The target was the transcription termination factor NusA from Microcoleaceae, possibly a single domain of it.

Target sequence: MAKDIDVDEEQLHRFIEALAAFQQVTTEKLQSVETSWNQCDQTWKGASKNQLTTDFVRTKQAIESALAAGDDAQKWLERFNEIVREFERY

Starting minibinder sequence: VDDDDDDDDDDKKKKFLLKSKFGKIHEKYETFNKGIRDFLKQIKKAAEDDDDDDDGKDKKISKKMKKMIKELKDIKDEFEEFWDELMKILKE

Folding the sequences together gives this model.
């Protein structure tokens, strides 16, 4: 109705918080998953292990790619927020 | 007064920059989501097979796999919250 603000400060703040929570949870949980996987990998054998190992490697790579994209996005957002604050001073 | 100088333009710039940045990485998050779902399916199956009557000595391996399943579900839950916020930004 009035001004159409497509992304307000509260929406951006919630997004930044959600991204930070995702990055933190995923980083910690991936480390724990990999530790548990390595312990299983040392004692587990058989054909299902080979298929599961392939799936684990692909999944880890996908998680690491998402974490890298998120980390880049977090750094980009820090610069983005600095630019926005410069405009809002006056 | 006709001087809302840069506020509306800044908001449109912010949305455009956000859409451009996160639109390009949207595919990585989709791949991530599918990867976790597929791996959860396979690790749950493997955890049940190892827990099956094979001496009953490998309960530690089954517990490790069940821990991995829980950790991956926690990641997936957090992703869903993040995904909802991302989709709100990309929608407009």
């Amino acid at each position: 109705m009035a001004k159409d603000i497509d992304v307000d400060e509260e929406q951006l703040h919630r997004f930044i918080e959600a991204l930070a929570a995702f990055q933190q949870v995923t980083t910690e949980k991936l480390q724990s998953v990999e530790t548990s996987w390595n312990q299983c990998d040392q004692t587990w054998k058989g054909a299902s292990k080979n298929q599961l190992t392939t799936d684990f490697v692909r999944t880890k790579q996908a998680i690491e790619s998402a974490l890298a994209a998120g980390d880049d996005a977090q750094k980009w957002l820090e610069r983005f927020n600095e630019i926005v604050r410069e405009f809002e001073r006056y | 007064v006709d001087d809302d100088d840069d506020d509306d333009d800044d908001d449109k710039k912010k949305k455009f920059l956000l859409k451009s940045k996160f639109g390009k990485i949207h595919e990585k998050y989709e791949t991530f989501n599918k990867g976790i779902r597929d791996f959860l399916k396979q690790i749950k199956k493997a955890a049940e097979d190892d827990d099956d009557d094979d001496d009953g000595k490998d309960k530690k391996i089954s517990k490790k796999m069940k821990k991995m399943i829980k950790e991956l579900k926690d990641i997936k839950d957090e992703f869903e919250e993040f995904w909802d916020e991302l989709m709100k930004i990309l929608k407009e």

All structures and binding outcomes reported here were computed, not measured.

Design 1 placed arginine in place of Asp11 in the binder's first helix and leucine in place of Ile75 in its second. Asp11 had grazed target Ile5 and Val7, while Ile75 lay against target Thr26 and Lys29. The design ranked lower than the starting sequence, which remained the running best. Arg11 formed a salt bridge with target Asp6 and Leu75 kept the isoleucine's partners, but binder Phe39 and Ile43 lost target Leu52. A small shift in fit may have outweighed the new charge pair.

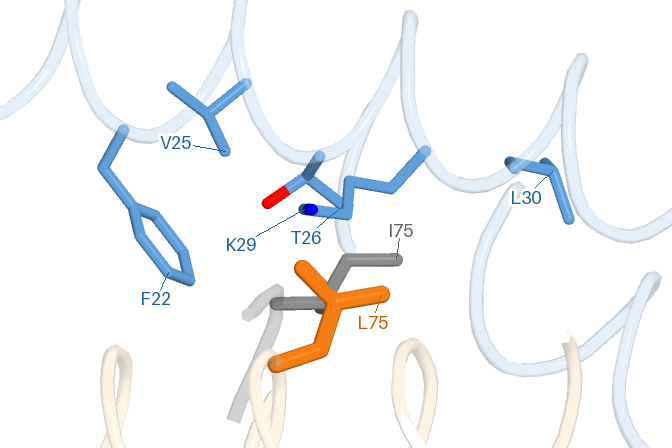
Leucine (orange) in place of Ile75 (gray), with target residues in blue, including Thr26 and Lys29. Dashes in these pictures mark polar contacts in a single prediction; only those that persist from model to model count as bonds in the text.

Design 2 had leucine in place of Lys14 and lysine in place of Glu85. Lys14, in the first helix, had rested on target Phe80 and Val84; Glu85, in the second, on target Arg14, Phe15 and Ala18. Predicted binding was greatly reduced, and the pair was dropped. The complex could not be modelled reliably. A lysine beside target Arg14 might have been repelled, although neither substitution was tested alone.

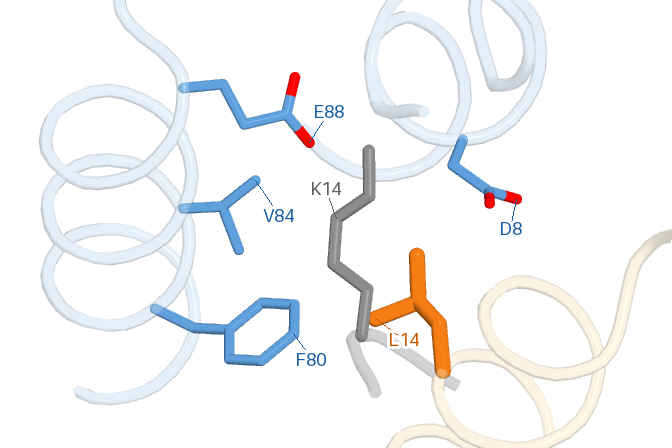
Leucine in place of Lys14, with target Phe80 and Val84.

Design 3 carried leucine in place of Lys21 and phenylalanine in place of Lys64. Lys21, in the first helix, had formed a salt bridge with target Asp72 and touched Trp76. Lys64, in the second, had hydrogen-bonded to target Gln39 and touched Cys40. The pair was predicted to be harmless but offered no clear gain, so it was not kept. Leu21 met target Ala73 and Trp76, and Phe64 covered Ser36, Gln39 and Cys40. Added nonpolar contact may have offset the lost polar bonds.

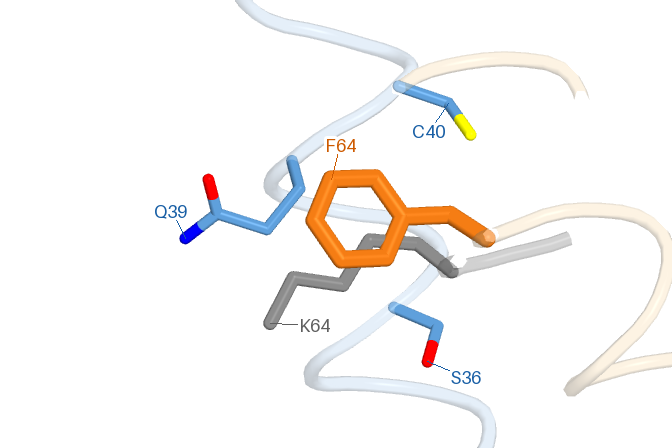
Phenylalanine in place of Lys64, with target Ser36, Gln39 and Cys40.

Design 4 altered the second helix, with aspartate in place of Glu78 and threonine in place of Leu86. Glu78 had lain along target Ala21, Phe22 and Val25, and Leu86 against target Phe15. This design was inferior to the running best by the score. Asp78 gained a salt bridge with target Lys29 but lost Ala21 and Val25, Thr86 still reached Phe15, and binder Lys21 lost its salt bridge. The shorter side chains probably covered this nonpolar surface less well.

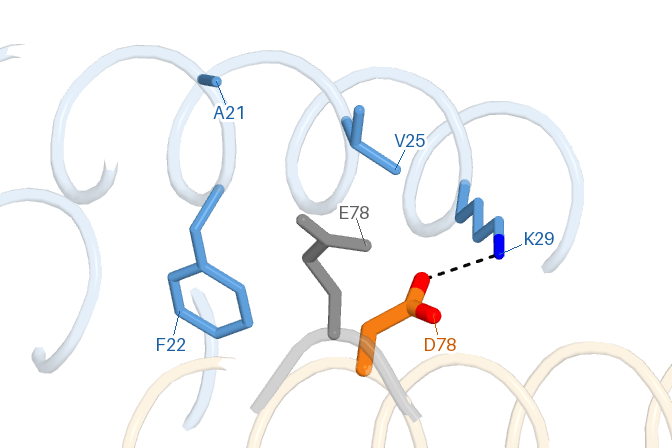
Aspartate in place of Glu78, with target Ala21, Phe22, Val25 and Lys29.

Design 5 introduced lysine in place of Asp7, which had no stable target contact, and arginine in place of Lys64, the partner of target Gln39 and Cys40. Predicted binding was improved, and this became the running best. Lys7 stayed clear of the target, and Arg64 kept the lysine's contacts, including the hydrogen bond. The contacts thus did not explain the gain, though one less acid on the binder might have suited the acidic target.

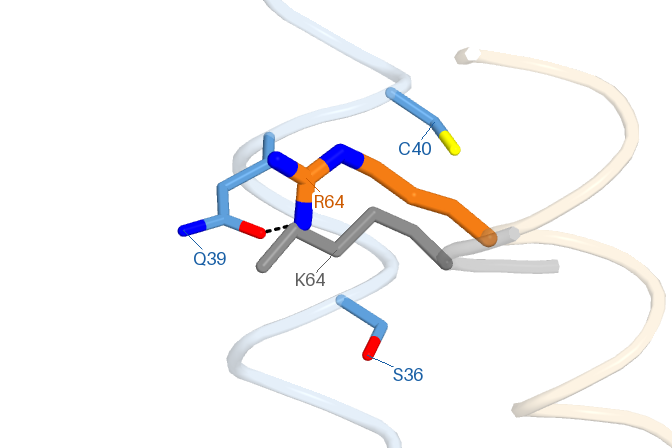
Arginine in place of Lys64, with target Ser36, Gln39 and Cys40.

Design 6 had tryptophan in place of Tyr29 and leucine in place of Phe32, one turn apart in the first helix. Both original rings had touched target Ala66, and Phe32 also reached target Phe22 and Ile63. The design ranked far lower and was discarded. Trp29 found no lasting partner, and Leu32 retained only Ile63, suggesting that the pair left a hydrophobic patch poorly filled.

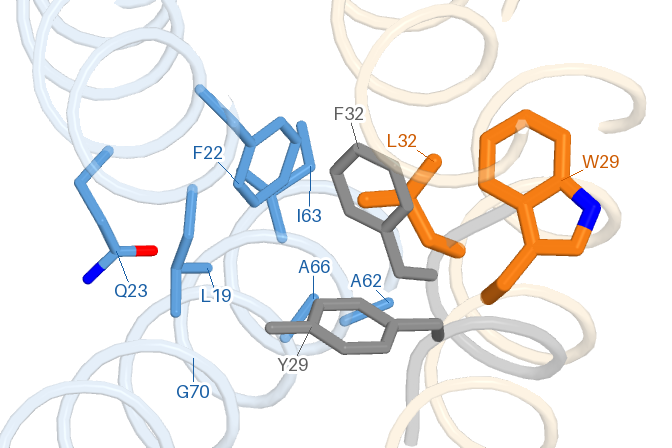
Leucine in place of Phe32 and tryptophan in place of Tyr29, with target Phe22, Ile63 and Ala66.

Design 7 put tryptophan in place of both Glu78 and Phe79 in the second helix. Each had contacted target Phe22, and Glu78 also Ala21 and Val25. The substitutions were predicted to be very harmful and were not retained. No dependable binding arrangement emerged, perhaps because adjacent indole rings were too bulky for the space around target Phe22.

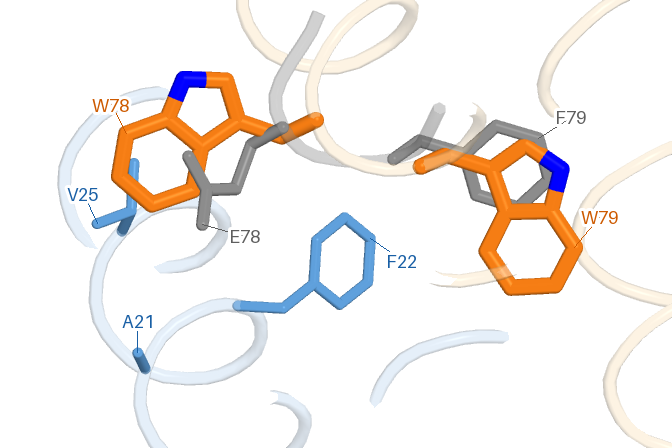
Tryptophans in place of Glu78 and Phe79, with target Ala21, Phe22 and Val25.

Design 8 carried alanine in place of Asp74 and leucine in place of Ile89, both in the second helix. Asp74 had formed a salt bridge with target Lys29, and Ile89 had touched target Gln11 and Phe15. Superior by the score, it became the running best, with Lys7 and Arg64 still in place. Ala74 only brushed the target, but Leu89 added a contact with target Leu12, and binder Glu85 gained a salt bridge with target Arg14. Better seating of the helix end may have contributed, as may the greater helix propensity of both new residues.

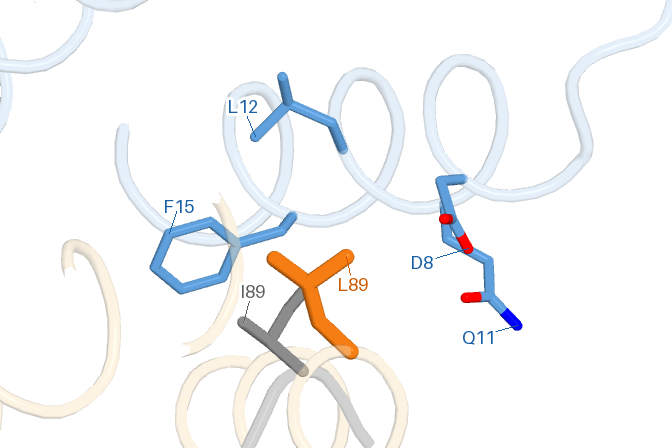
Leucine in place of Ile89, with target Gln11, Leu12 and Phe15.

Design 9 tested arginine in place of Asp11 and asparagine in place of Asp38, both in the first helix. Asp11 now sat near the like charge of target Asp8, while Asp38 had no consistent partner. Predicted binding was essentially unchanged, and the running best stood. Arg11 formed a salt bridge with Asp8, and Asn38 skimmed target Asp55. As in design 1, the arginine's charge pair came with no net gain, possibly because water competes well at the interface edge.

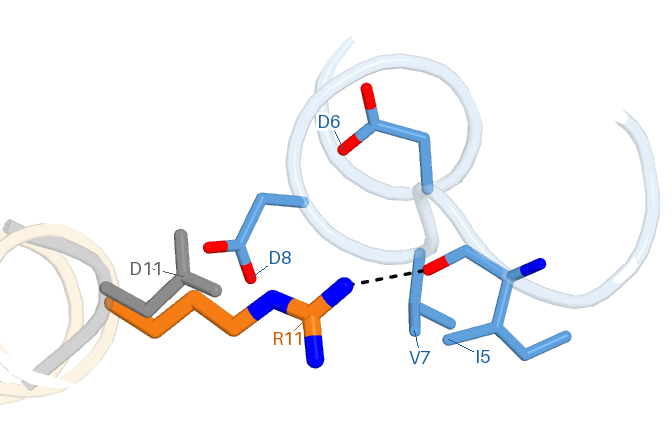
Arginine in place of Asp11, with target Asp6 and Asp8.

Design 10 had valine in place of Phe32 and alanine in place of Glu78. These residues had approached target Phe22 from opposite helices, Phe32 also touching Ile63 and Ala66, and Glu78 touching Ala21 and Val25. The result was far inferior by the score and was set aside. Val32 reached only target Ala62 and Ile63, Ala78 lost Ala21, and binder Tyr29 lost Ala66. The smaller side chains probably left gaps in the middle of the interface.

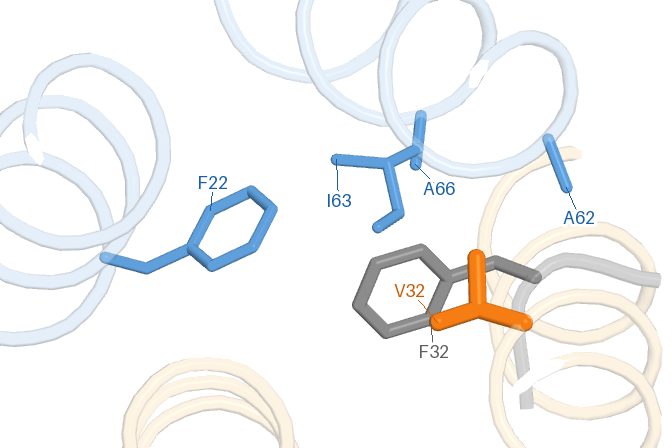
Valine in place of Phe32, with target Phe22, Ala62, Ile63 and Ala66.

Design 11 placed methionine in place of Ile61, which had touched target Trp44 from the second helix, and aspartate in place of Ala74, which had lightly touched target Val25 and Lys29. It ranked about level with the running best and was not adopted. Met61 extended to target Cys40 and Thr43 while keeping Trp44, and Asp74 restored the salt bridge with Lys29. Unless the effects cancelled, neither gain mattered much.

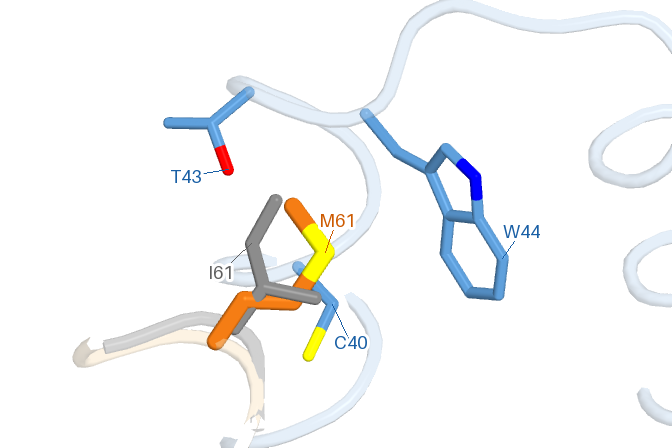
Methionine in place of Ile61, with target Cys40, Thr43 and Trp44.

Design 12 introduced tyrosine in place of Phe32 and aspartate in place of Glu71. Phe32 had spanned target Phe22, Ile63 and Ala66. Glu71, in the second helix, had lain over target Val33 with a salt bridge to Lys29 and a hydrogen bond to Ser32. Predicted binding was sharply reduced, and the design was dropped. Asp71 preserved both polar bonds, whereas Tyr32 kept only Ala66, and binder Gly35 lost its backbone hydrogen bond to target Thr59. The added hydroxyl may have been unwelcome in the nonpolar site.

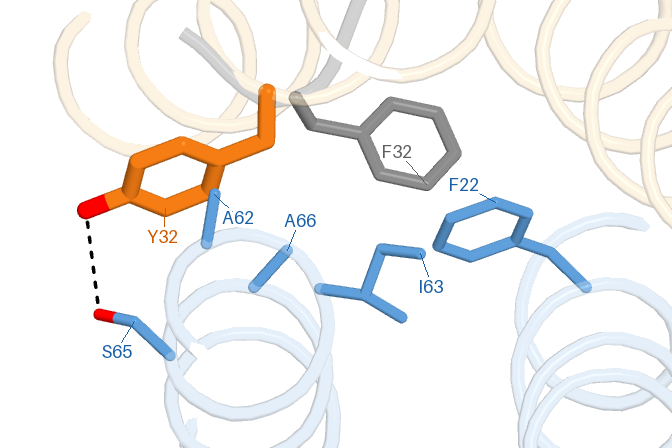
Tyrosine in place of Phe32, with target Phe22, Ile63 and Ala66.

Design 13 carried glutamine in place of Leu17, which had rested on target Trp76 and Phe80 from the first helix, and serine in place of the lightly engaged Ala74. This pair was predicted to be strongly harmful and was not kept. Gln17 lost Phe80, and binder Lys14 lost target Val84, while Ser74 remained as marginal as the alanine. A polar amide was probably a poor cover for the aromatic patch, although serine could also have weakened the helix.

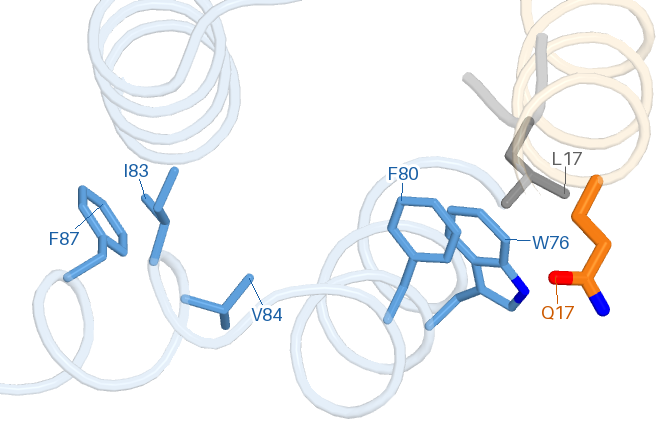
Glutamine in place of Leu17, with target Trp76, Phe80 and Val84.

Design 14 had histidine in place of Phe32 and glutamine in place of Glu78, again changing two neighbors of target Phe22. It ranked far below the running best. Gln78 kept the glutamate's contacts, but His32 lost target Phe22 and Ile63, touching only Ala62 and Ala66. The salt bridge from binder Glu85 to target Arg14 also disappeared. The smaller, more polar ring was the likelier cause, though it was not isolated.

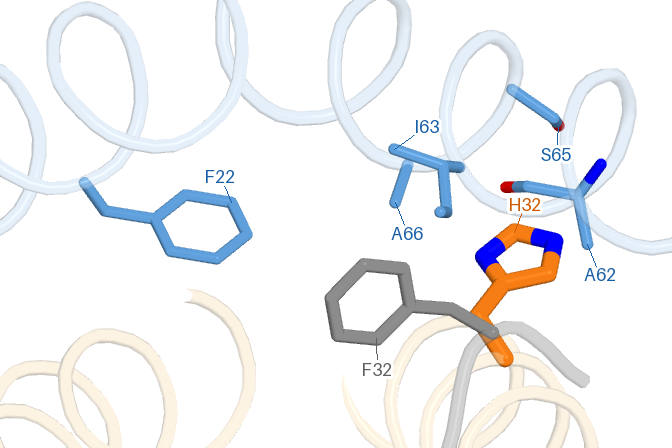
Histidine in place of Phe32, with target Phe22, Ala62, Ile63 and Ala66.

Design 15 combined leucine in place of Lys14, the neighbor of target Phe80 and Val84, with lysine in place of Phe82. From the second helix, Phe82 had nestled among target Phe15, Ala18, Leu19 and Phe22. Predicted binding was greatly reduced, so both were discarded. The binder could not be placed with confidence. Burying a charge at position 82 would plausibly be costly, but Leu14 had also been present in design 2 and could have shared responsibility.

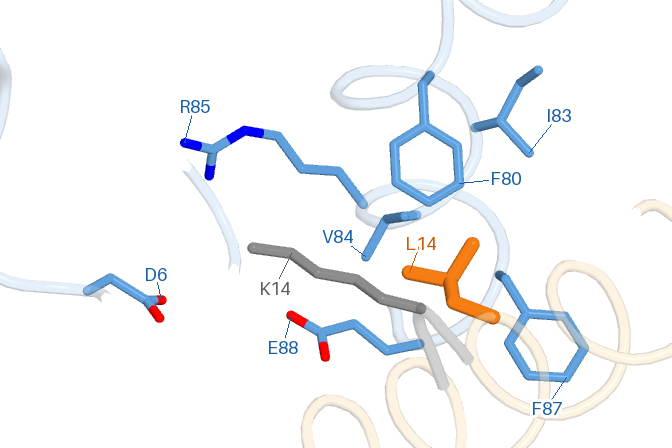
Leucine in place of Lys14, overlaid on the earlier design's pose, with target Phe80 and Val84.

Design 16 altered the first helix, with lysine in place of Phe32 and leucine in place of Phe39. Phe32 had contacted target Phe22, Ile63 and Ala66, and Phe39 had contacted target Trp37, Asp55, Phe56 and Thr59. The design was far inferior by the score and was not carried forward. Its position on the target was uncertain, probably because both aromatic anchors were gone and one had become a charge facing nonpolar residues.

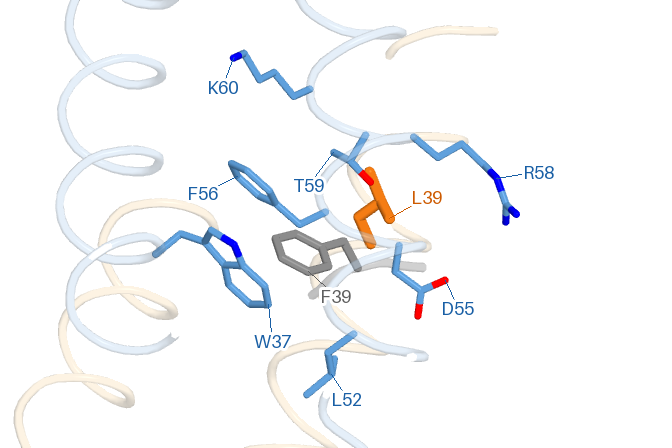
Leucine in place of Phe39, overlaid on the earlier design's pose, with target Trp37, Asp55, Phe56 and Thr59.

Design 17 tested methionine in place of Tyr29, which had touched target Ala66, and asparagine in place of Arg64, which had engaged target Gln39 and Cys40. The substitutions were predicted to be very harmful, and the running best stood. Met29 kept Ala66 and added target Phe22, while Asn64 lost Gln39 entirely. Lysine, arginine and phenylalanine had all reached Gln39, so asparagine may have been too short. Losing the tyrosine ring, as in design 6, may also have mattered.

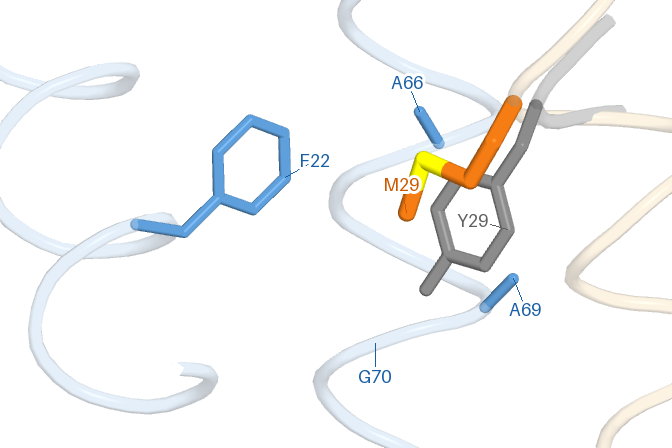
Methionine in place of Tyr29, with target Phe22 and Ala66.

Design 18 had arginine in place of Lys28 and glutamate in place of Ile75. Lys28, in the first helix, had only skirted target Ser65 and Ala69, whereas Ile75 had lain against target Thr26 and Lys29. The design ranked much lower and was dropped. Modelling yielded no trustworthy complex. Arginine was the conservative change, so a partly buried carboxylate at position 75 was the more plausible cause, despite the nearby target lysine.

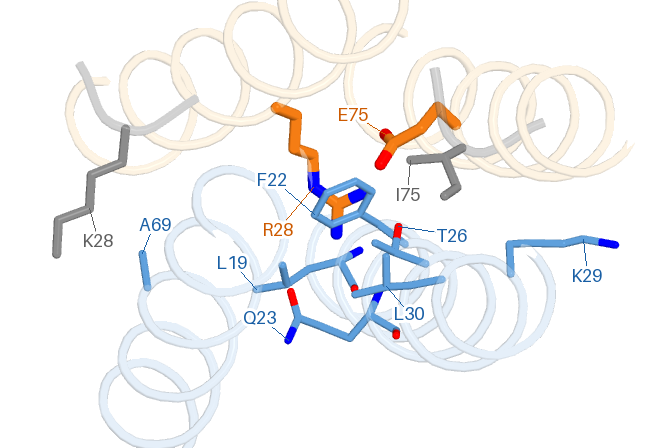
Glutamate in place of Ile75 and arginine in place of Lys28, overlaid on the earlier design's pose, with target Thr26, Lys29 and Ala69.

Design 19 carried valine in place of Thr31, which had grazed target Ala62, and tryptophan in place of Phe39, the partner of target Trp37, Asp55, Phe56 and Thr59. Predicted binding was reduced, and the pair was not kept. Val31 remained peripheral, while Trp39 exchanged target Trp37 for Val33. The larger ring may have fitted the site less well.

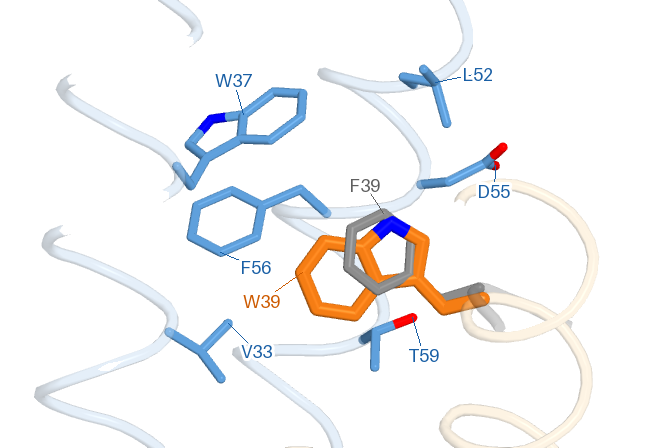
Tryptophan in place of Phe39, with target Val33, Trp37, Asp55, Phe56 and Thr59.

Design 8 was the best overall. It carried Lys7, Arg64, Ala74 and Leu89, ranked far higher than the starting sequence and had a confidently predicted interface.

Final sequence: VDDDDDKDDDDKKKKFLLKSKFGKIHEKYETFNKGIRDFLKQIKKAAEDDDDDDDGKDKKISKRMKKMIKELKAIKDEFEEFWDELMKLLKE

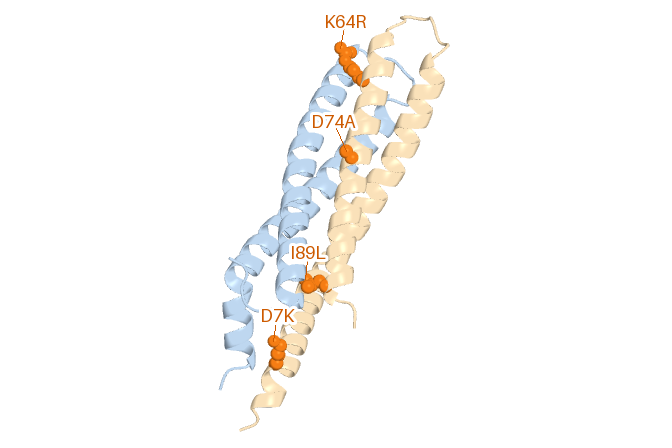
The final complex, with the target in pale blue, the binder in pale orange and side chains that differ from the start as orange spheres.

Overall, the predictions favored two helices presenting well-fitted nonpolar side chains, although substitutions came in pairs and individual roles remained inferences. Phenylalanine was favored at binder position 32, against target Phe22, Ile63 and Ala66; every design that replaced it ranked far lower. The predictions also favored keeping Phe39 by target Trp37 and Phe56, Phe82 by target Phe15 and Leu19, and Phe79 by target Phe22. Around these, the preferred binder had Leu17 on target Trp76 and Phe80, Tyr29 on Ala66, Ile75 on Thr26, and Leu86 and Leu89 on Phe15. Long side chains were favored at positions 14, 64 and 78, where lysine, arginine and glutamate could lay their carbon chains along the target.

The predictions argued against polar or charged groups at the nonpolar anchors, against shrinking those anchors, and against enlarging them to tryptophan. Designs that added salt bridges from positions 11, 74 or 78 showed no predicted gain, so preserving the hydrophobic fit appeared to matter more than adding charge pairs at its edge.